The target is a HIRAN domain-containing protein from Eubacteriales.

Target sequence: MIKAWALVKMPQVITKAAGVTYGKRQKALEHLARYAPEQISIRLERERNNEFDRNAVAVIATVQGKGSYCMGYLPRALAAFVAPLMDAGKAVQGLFRRVKGLYEPFMNYGLEIEVKL

Starting nanobody (VHH), numbered sequentially along the chain: EVQLLESGGGEVQPGGSLRLSCAASGFTISDYPMSWYRQAPGKQREWVSTIKQAGLTFYAESVKGRFTISRDNAKNTLYLQMSSLRAEDTAVYYCATQIYSDNPYGPGSYTEYWGQGTLVTVKP

Modelled complex:
């Protein structure tokens, strides 16, 4: 399967944020899900000095008129592709899709986003 | 050290009520999902109810409308208010949680913690 070809042909990449169980992120995601999707924006923030991943790209959710919170990071494989583009000055957009796991008592919450290159 | 200590079990007539408590120490209960399970003699342990980190609640169909999960974060204590009790509710009741490792980038390992249980007996 030609995975690199599929990524280049797709105008959008759908992904789930990594690290969503860290700190207060699970509680934050439960709260985030109470807002209308139109109130939620995603910002992708490059973290060049991240000690766990030199390609780290933080996923920041903002609720209009309220505030922002780091919900996690782009998965390492995607971050390795996206981070050099951001470092070169390319505008890379994140879009909110949904909070997953809301109807599942045993699942951790997930944050699904779209990344536009 | 993480500990969970259940209390409030006892004998009750059909249709009666009990409130179970689960005192937690070694962690903050609002940071993790908290659950009640039960095990009747000779049967497998079954899930009863869960309260999620921001307060969202879930119930097994067999107890929905009769049981209420809640917590008091100041006392770090989980509760199960049981009403309209039936003979089939007779079981040892356990509180439980899963505590994740501190990993900013991924799902760390987790450890399950269980209380010792408290017996609820609904008389025939």
């Amino acid at each position: 399967m030609i995975k690199a070809w599929a990524l280049v042909k797709m105008p959008q990449v759908i992904t789930k944020a990594a690290g969503v169980t860290y700190g207060k992120r699970q509680k934050a995601l439960e709260h985030l899900a109470r807002y209308a999707p139109e109130q939620i924006s995603i910002r992708l923030e490059r973290e060049r000095n991240n000690e766990f991943d030199r390609n780290a790209v933080a996923v920041i959710a903002t609720v209009q008129g309220k505030g922002s919170y780091c919900m996690g990071y782009l998965p390492r494989a995607l971050a390795a592709f996206v981070a050099p583009l951001m470092d070169a000055g390319k505008a890379v957009q994140g879009l909110f899709r949904r909070v997953k796991g809301l109807y599942e008592p045993f699942m951790n919450y997930g944050l699904e986003i779209e990344v536009k290159l | 050290e993480v500990q969970l200590l259940e209390s409030g079990g006892g004998e009750v007539q059909p249709g009666g009520s009990l409130r179970l408590s689960c005192a937690a120490s070694g962690f903050t209960i609002s940071d993790y999902p908290m659950s009640w399970y039960r095990q009747a003699p000779g049967k497998q342990r079954e899930w009863v109810s869960t309260i999620k980190q921001a307060g969202l609640t879930f119930y097994a169909e067999s107890v929905k409308g009769r049981f209420t999960i809640s917590r008091d974060n100041a006392k770090n204590t989980l509760y199960l208010q049981m009403s309209s009790l039936r003979a089939e509710d007779t079981a040892v009741y356990y509180c439980a949680t899963q505590i994740y490792s501190d990993n900013p980038y991924g799902p760390g390992s987790y450890t399950e913690y269980w209380g010792q249980g408290t017996l609820v007996t609904v008389k025939p």

All structures and outcomes here are computed predictions that only experiments could confirm.

## Round 1: A54Y

The binder mutation A54Y, in CDR2, scores far below the starting design. A54 rests against E30 and H31 on a target helix, and its backbone hydrogen-bonds to target E30 and R34. With tyrosine, the binder cannot be placed reliably. The large ring probably does not fit where the loop comes so close to the helix.

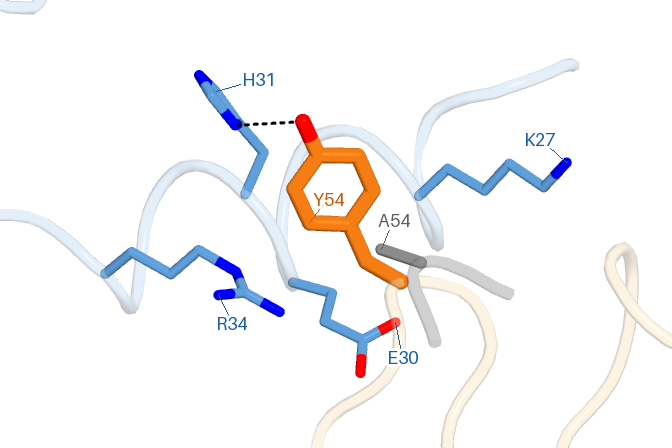
A54Y near target K27, E30, H31 and R34, with the old side chain in gray, the new one in orange and target residues in blue. Each close-up shows one of several predicted models, with close polar atoms joined by dashes; the description keeps to bonds found in a majority of the models.

## Round 2: A54S/Y100G

Pairing A54S in CDR2 with Y100G in CDR3 is predicted to be very damaging. Serine adds a hydroxyl beside the target helix, while glycine removes a tyrosine that lies against target T21 and N108 and hydrogen-bonds to the latter. No dependable arrangement of the complex emerges, and the effects of the mutations cannot be separated.

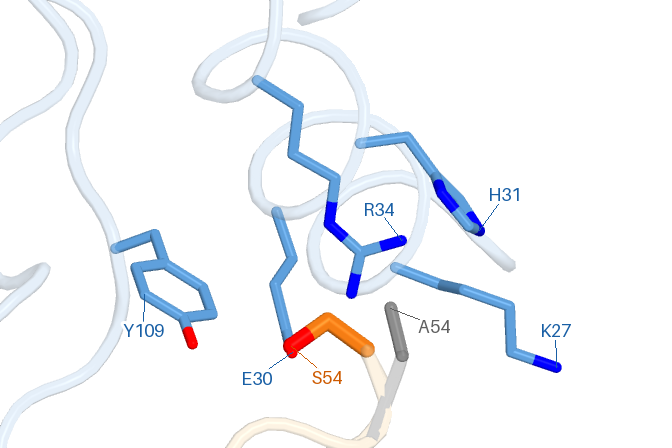
A54S, superimposed on the earlier design's pose, near target E30, H31 and R34.

## Round 3: G106D

G106D, in CDR3, is expected to hurt. The glycine only grazes target G19 and T21, and the aspartate finds no lasting partner. Next door, binder Y105 trades its packing against target N50 for contact with R76. The cost may come from an unpaired charge or a change in the shape of the loop.

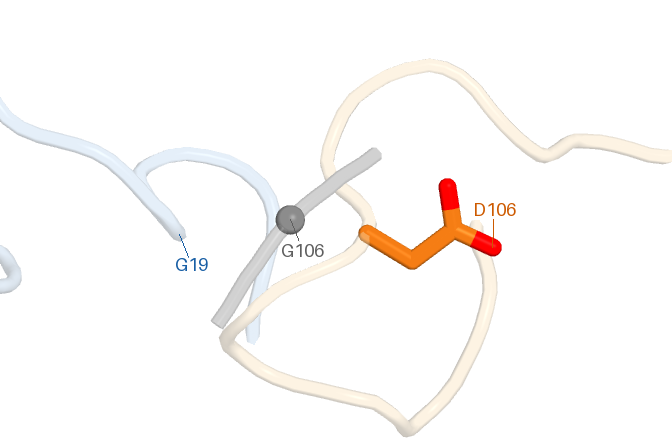
G106D beside target G19.

## Round 4: A54D

A54D is computed to be unfavorable. The aspartate hydrogen-bonds to target Y109, but it brings a negative charge close to target E30, and this position's backbone bonds to E30 and R34 disappear. In CDR1, binder S30 loses its hydrogen bond to target K27, and binder D31 its salt bridges with K24 and K27. Repulsion plausibly shifts the binder, and new contacts from its T50 and K52 do not compensate.

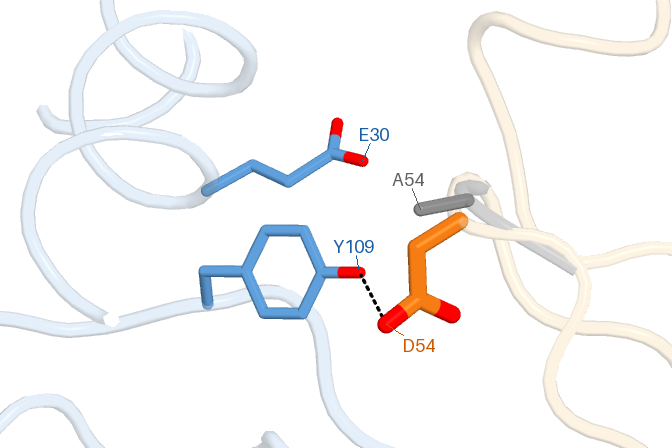
A54D with target E30 and Y109, the old binder superimposed on the new pose.

## Round 5: K52E

With K52E in CDR2, the design is much less likely to bind, by the model. The lysine lies along target Y109 and donates hydrogen bonds to the backbone of target E104 and M107. Glutamate cannot donate such bonds to carbonyl oxygens, which may be why the variant has no well-defined position on the target.

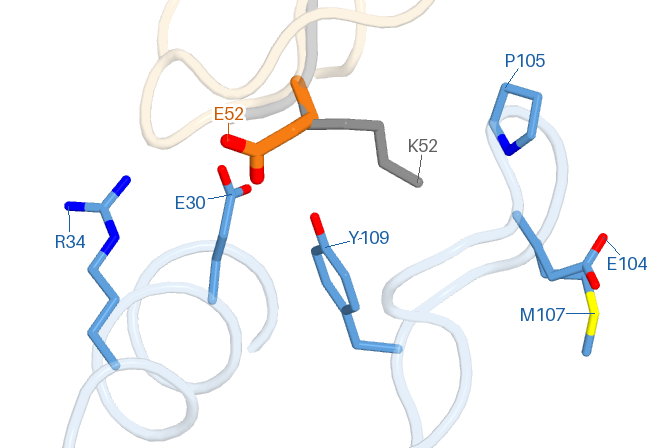
K52E, overlaid on the earlier design's pose, near target E104, M107 and Y109.

## Round 6: Q98F/Y110P

The CDR3 pair Q98F/Y110P scores below the starting design. Neither position has a persistent contact with the target before or after, so the contacts do not explain the result. An indirect effect on the loop's conformation is possible.

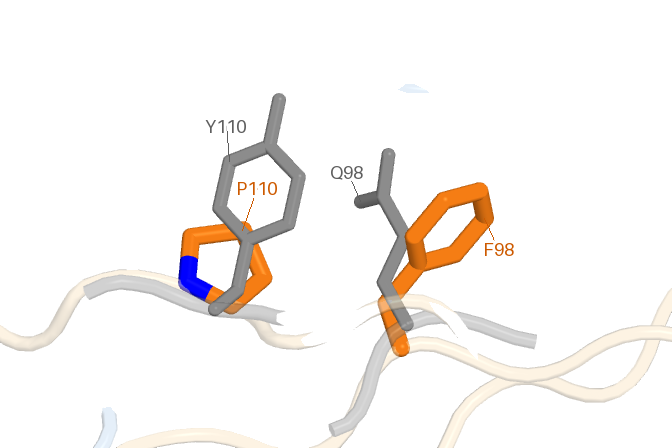
Q98F/Y110P, with no target residue near enough to be drawn.

## Round 7: D102G/Y105P

D102G/Y105P, also in CDR3, is expected to hurt severely. Binder D102 leans on target Y22, while binder Y105 nestles among target N50, F52 and Y73 and hydrogen-bonds to N50. The mutations remove both side chains and alter backbone flexibility, and the variant cannot be positioned with confidence. Either change could be responsible.

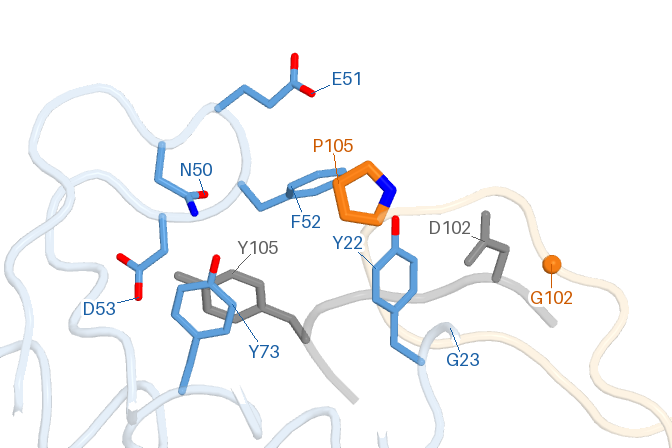
D102G/Y105P, overlaid on the earlier design's pose, near target Y22, N50, F52 and Y73.

## Round 8: G106D/P107D

G106D/P107D, in CDR3, is predicted to be advantageous. Where glycine and proline offered almost no contact, D106 forms a salt bridge with target R76, and D107 sits against target A18 and hydrogen-bonds to the backbone of G19 and V20. Carboxylates suit both an arginine and exposed backbone amides. Since G106D alone is unfavorable, the gain appears to need P107D, whether by itself or in cooperation with its neighbor. Both mutations are carried forward in the best design so far.

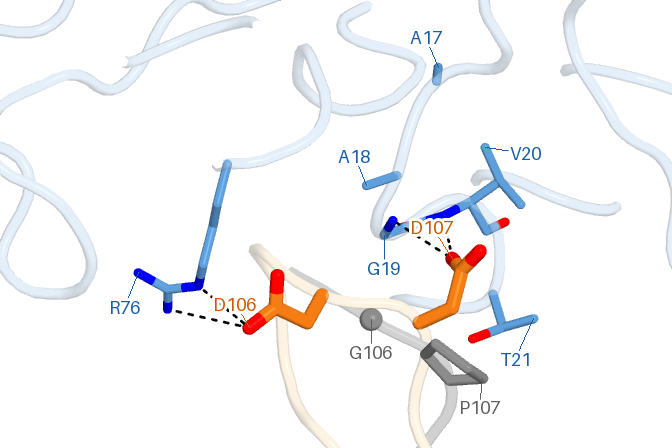
G106D/P107D with target A18, G19, V20 and R76.

## Round 9: D31N/Q53L

Combining D31N in CDR1 with Q53L in CDR2 scores far below the best design so far. Neutral N31 gives up the salt bridges with target K24 and K27. L53 still touches target Q26 but loses contact with K27 and the backbone hydrogen bond to E30. Binder S30 and A54 also lose interactions with the target helix, suggesting a general loosening there that cannot be assigned to one mutation.

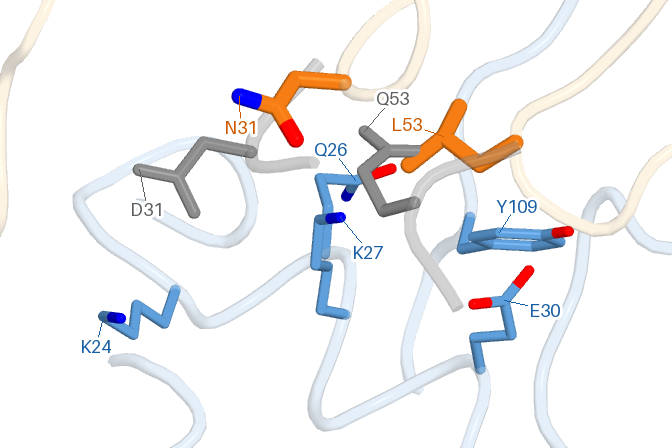
D31N/Q53L with target K24, Q26, K27 and E30.

## Round 10: Y100G/Y105T

Y100G/Y105T is computed to be strongly unfavorable. G100 loses target N108 and scarcely reaches T21. In the best design so far, binder Y105 contacts target F52, D53, A56, Y73 and R76, with a hydrogen bond to D53, whereas threonine retains only F52 and Y73. Binder D31 also loses its salt bridges, and binder D102 its contact with target Y22. These CDR3 tyrosines may therefore help seat the wider interface.

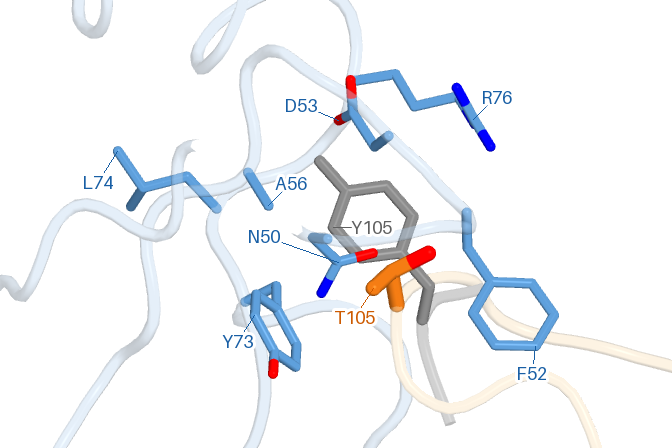
Y105T with target F52, D53, A56, Y73 and R76.

## Round 11: Y105S

On its own, Y105S is expected to hurt. Serine merely brushes target F52, Y73 and nearby residues, and the hydrogen bond to target D53 is gone. A hydroxyl on a short side chain is apparently not enough, as this partly aromatic patch seems to need a residue large enough to cover it.

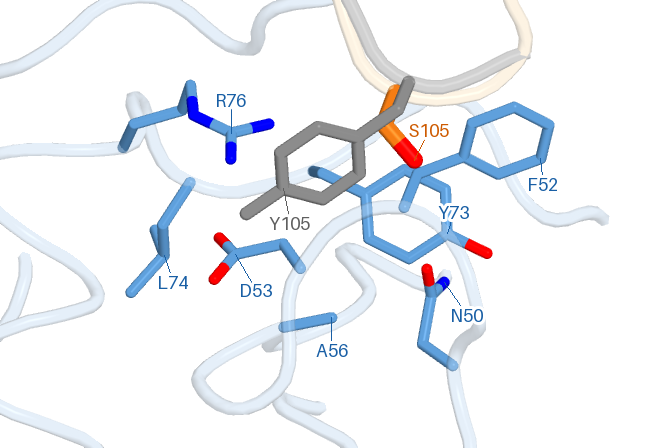
Y105S with target N50, F52, D53 and Y73.

## Round 12: L56R

L56R, in CDR2, scores above the best design so far. Leucine's only steady interaction is a backbone hydrogen bond to target E30. Arginine keeps it, and also lies against target L102 and hydrogen-bonds to that residue's backbone. A long chain ending in hydrogen-bond donors probably lets this position engage the target's helix and loop together. L56R is carried forward with G106D/P107D.

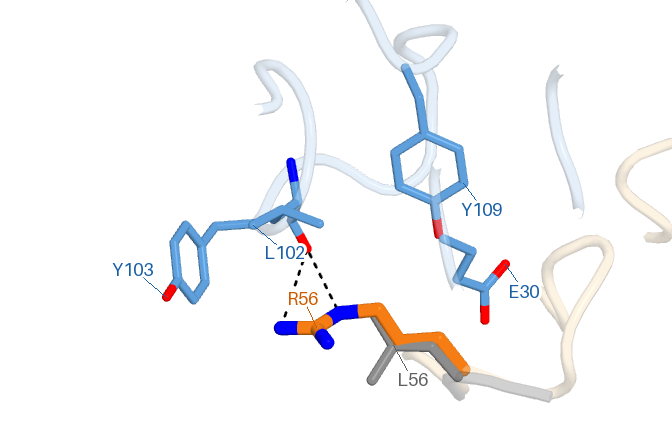
L56R with target E30, L102, Y103 and Y109.

## Round 13: Y100T/N103L

The CDR3 mutations Y100T/N103L are predicted to be damaging. Threonine maintains contact with target T21 but loses the packing and hydrogen bond with N108. Binder position 103 only skims the target, whether as asparagine or leucine. The shorter side chain at 100 is the likelier cause, although this round does not isolate it.

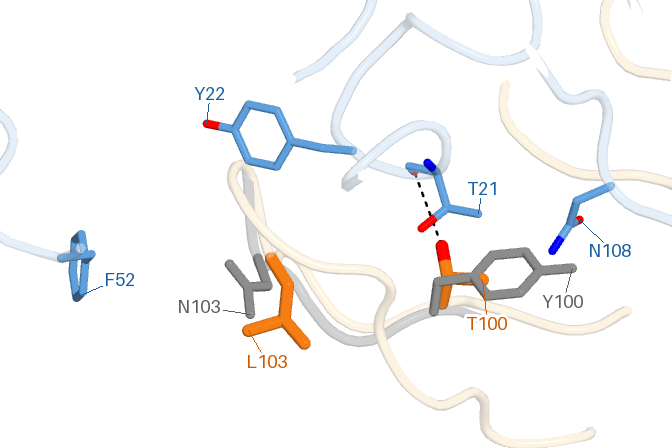
Y100T/N103L with target T21, Y22, F52 and N108.

## Round 14: N103F/D106Q

N103F/D106Q, in CDR3, is predicted to be tolerated, scoring about level with the best design so far. F103 turns a glancing contact with target F52 into steady packing. Q106 touches F52 as the aspartate does, but lacks the salt bridge with target R76. The gain and loss may cancel, or both may be small. The pair is not kept.

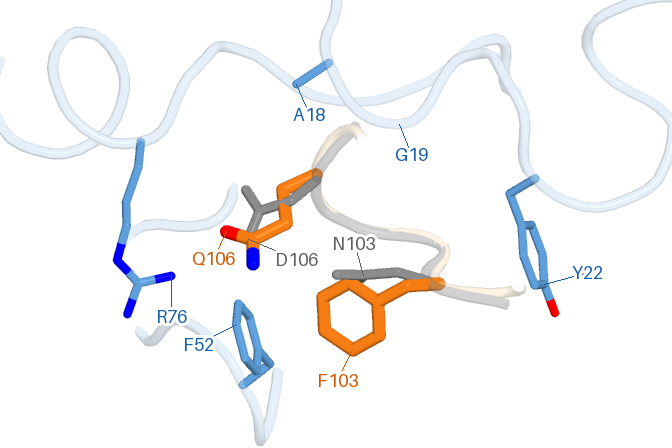
N103F/D106Q with target G19, Y22, F52 and R76.

## Round 15: K52L

K52L is computed to be highly unfavorable. In the best design so far, the lysine hydrogen-bonds to the backbone of target P105 and M107 and rests on Y109. With leucine, no reliable complex is predicted. As with glutamate, the likely problem is the loss of a long side chain with a positively charged donor at its tip, for which hydrophobic bulk seems no substitute.

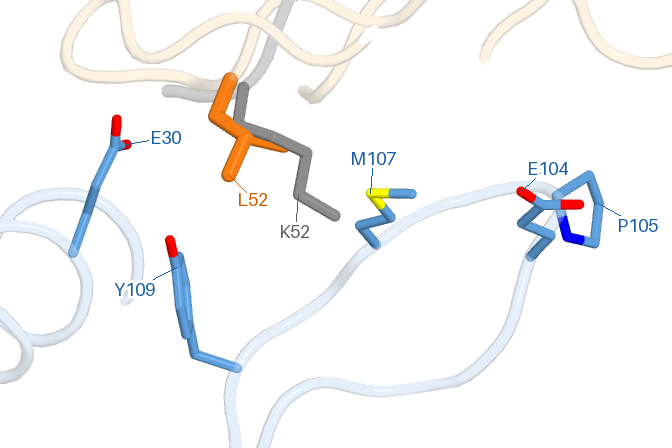
K52L with target E104, P105, M107 and Y109.

## Round 16: A54Y

Made this time on the design carrying L56R/G106D/P107D, A54Y again scores far below its parent. The tyrosine keeps the backbone bond to target E30, lies against E30 and R34, and hydrogen-bonds to R34. However, alanine's contact with target H31 and its backbone bond to R34 are lost, and binder D31 and Q53 no longer pack against target K24 and Q26, respectively. The ring seems to make its own contacts at the expense of the surrounding fit.

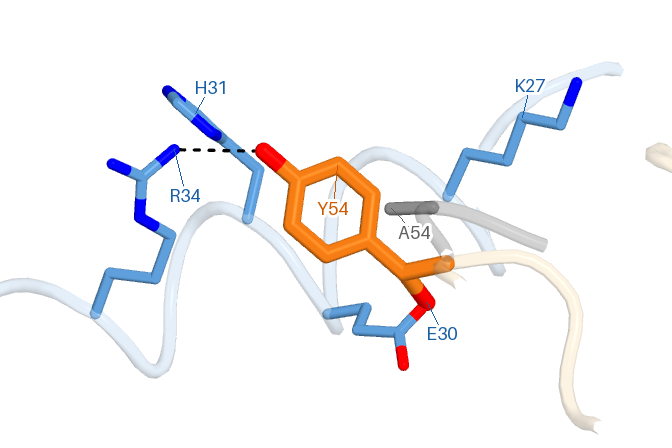
A54Y with target K27, E30, H31 and R34.

## Round 17: Y100S

Y100S leaves the design less likely to bind, by the model. Serine makes only fleeting contact with target T21 and none with N108, while the other contacts hold. This single mutation isolates the value of the tyrosine, which probably lies in both its broad ring and the reach of its hydroxyl.

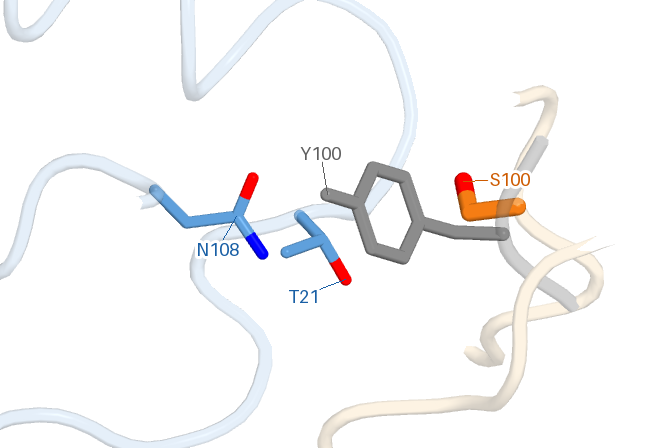
Y100S with target T21 and N108.

## Round 18: D31N/Y105R

D31N/Y105R, spanning CDR1 and CDR3, scores about the same as the best design so far and is not kept. N31 exchanges the salt bridge with target K24 for a hydrogen bond to K27. R105 loses target N50 but still covers F52 and Y73, adding a salt bridge with D53 and a hydrogen bond to the L74 backbone. Its closeness to the like-charged target R76 may offset these gains. The result hints that Q53L is the more harmful change in round 9, though Y105R could be masking a cost of D31N.

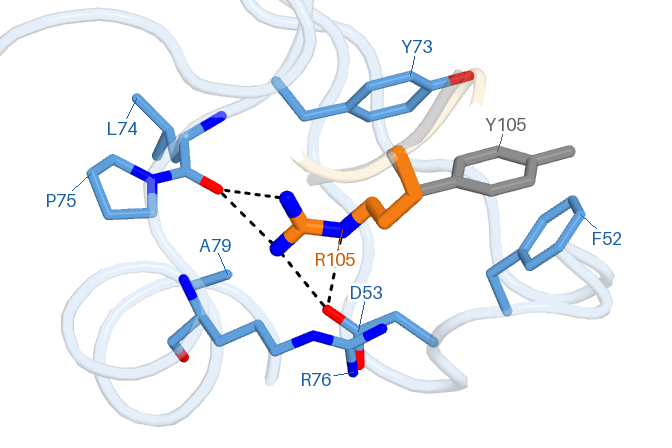
Y105R with target F52, D53, Y73, L74 and R76.

## The final design and what the target favors

The best design overall carries L56R/G106D/P107D. It scores far above the starting design, and its interface is predicted with moderate confidence.

Final sequence: EVQLLESGGGEVQPGGSLRLSCAASGFTISDYPMSWYRQAPGKQREWVSTIKQAGRTFYAESVKGRFTISRDNAKNTLYLQMSSLRAEDTAVYYCATQIYSDNPYDDGSYTEYWGQGTLVTVKP

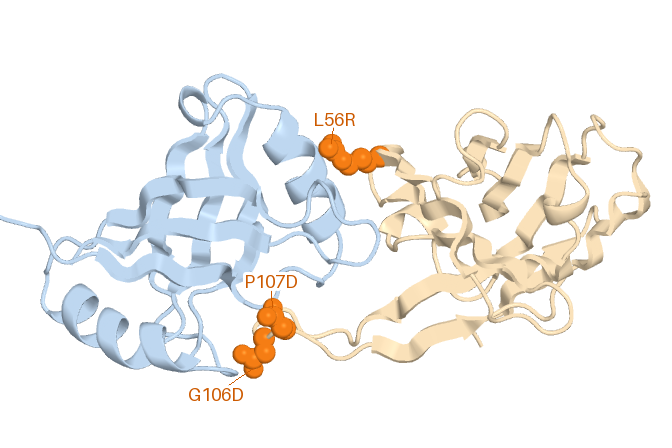
The final complex, with the target in pale blue, the binder in pale orange and the side chains of L56R/G106D/P107D as orange spheres.

The predictions favor a CDR2 that lies close to the target helix, with the backbone of binder residues 53 to 56 hydrogen-bonding to target E30. Small, neutral alanine is preferred at 54, where both tyrosine and aspartate are computed to hurt. Long, positively charged donors are favored at 52 and 56, where lysine and arginine reach the backbone of the target loop spanning L102 to M107. Binder W47 and F58 also cover that loop, and binder S30 and D31 meet target K27 and K24, though none of these is tested alone.

In CDR3, the predictions favor tyrosine at 100, against target T21 and N108, and a large side chain at 105, against target F52 and Y73. Tyrosine serves at 105, and arginine is tolerated alongside D31N. Aspartates at 106 and 107 are favored together, facing target R76 and the G19 backbone, although the salt bridge appears dispensable when N103F is present.

The changes predicted to be worth avoiding are bulk or negative charge at binder position 54, replacement of K52, small residues at 100 or 105, and G106D without P107D. Q53 is probably best left in place, and even CDR3 positions that do not contact the target call for care.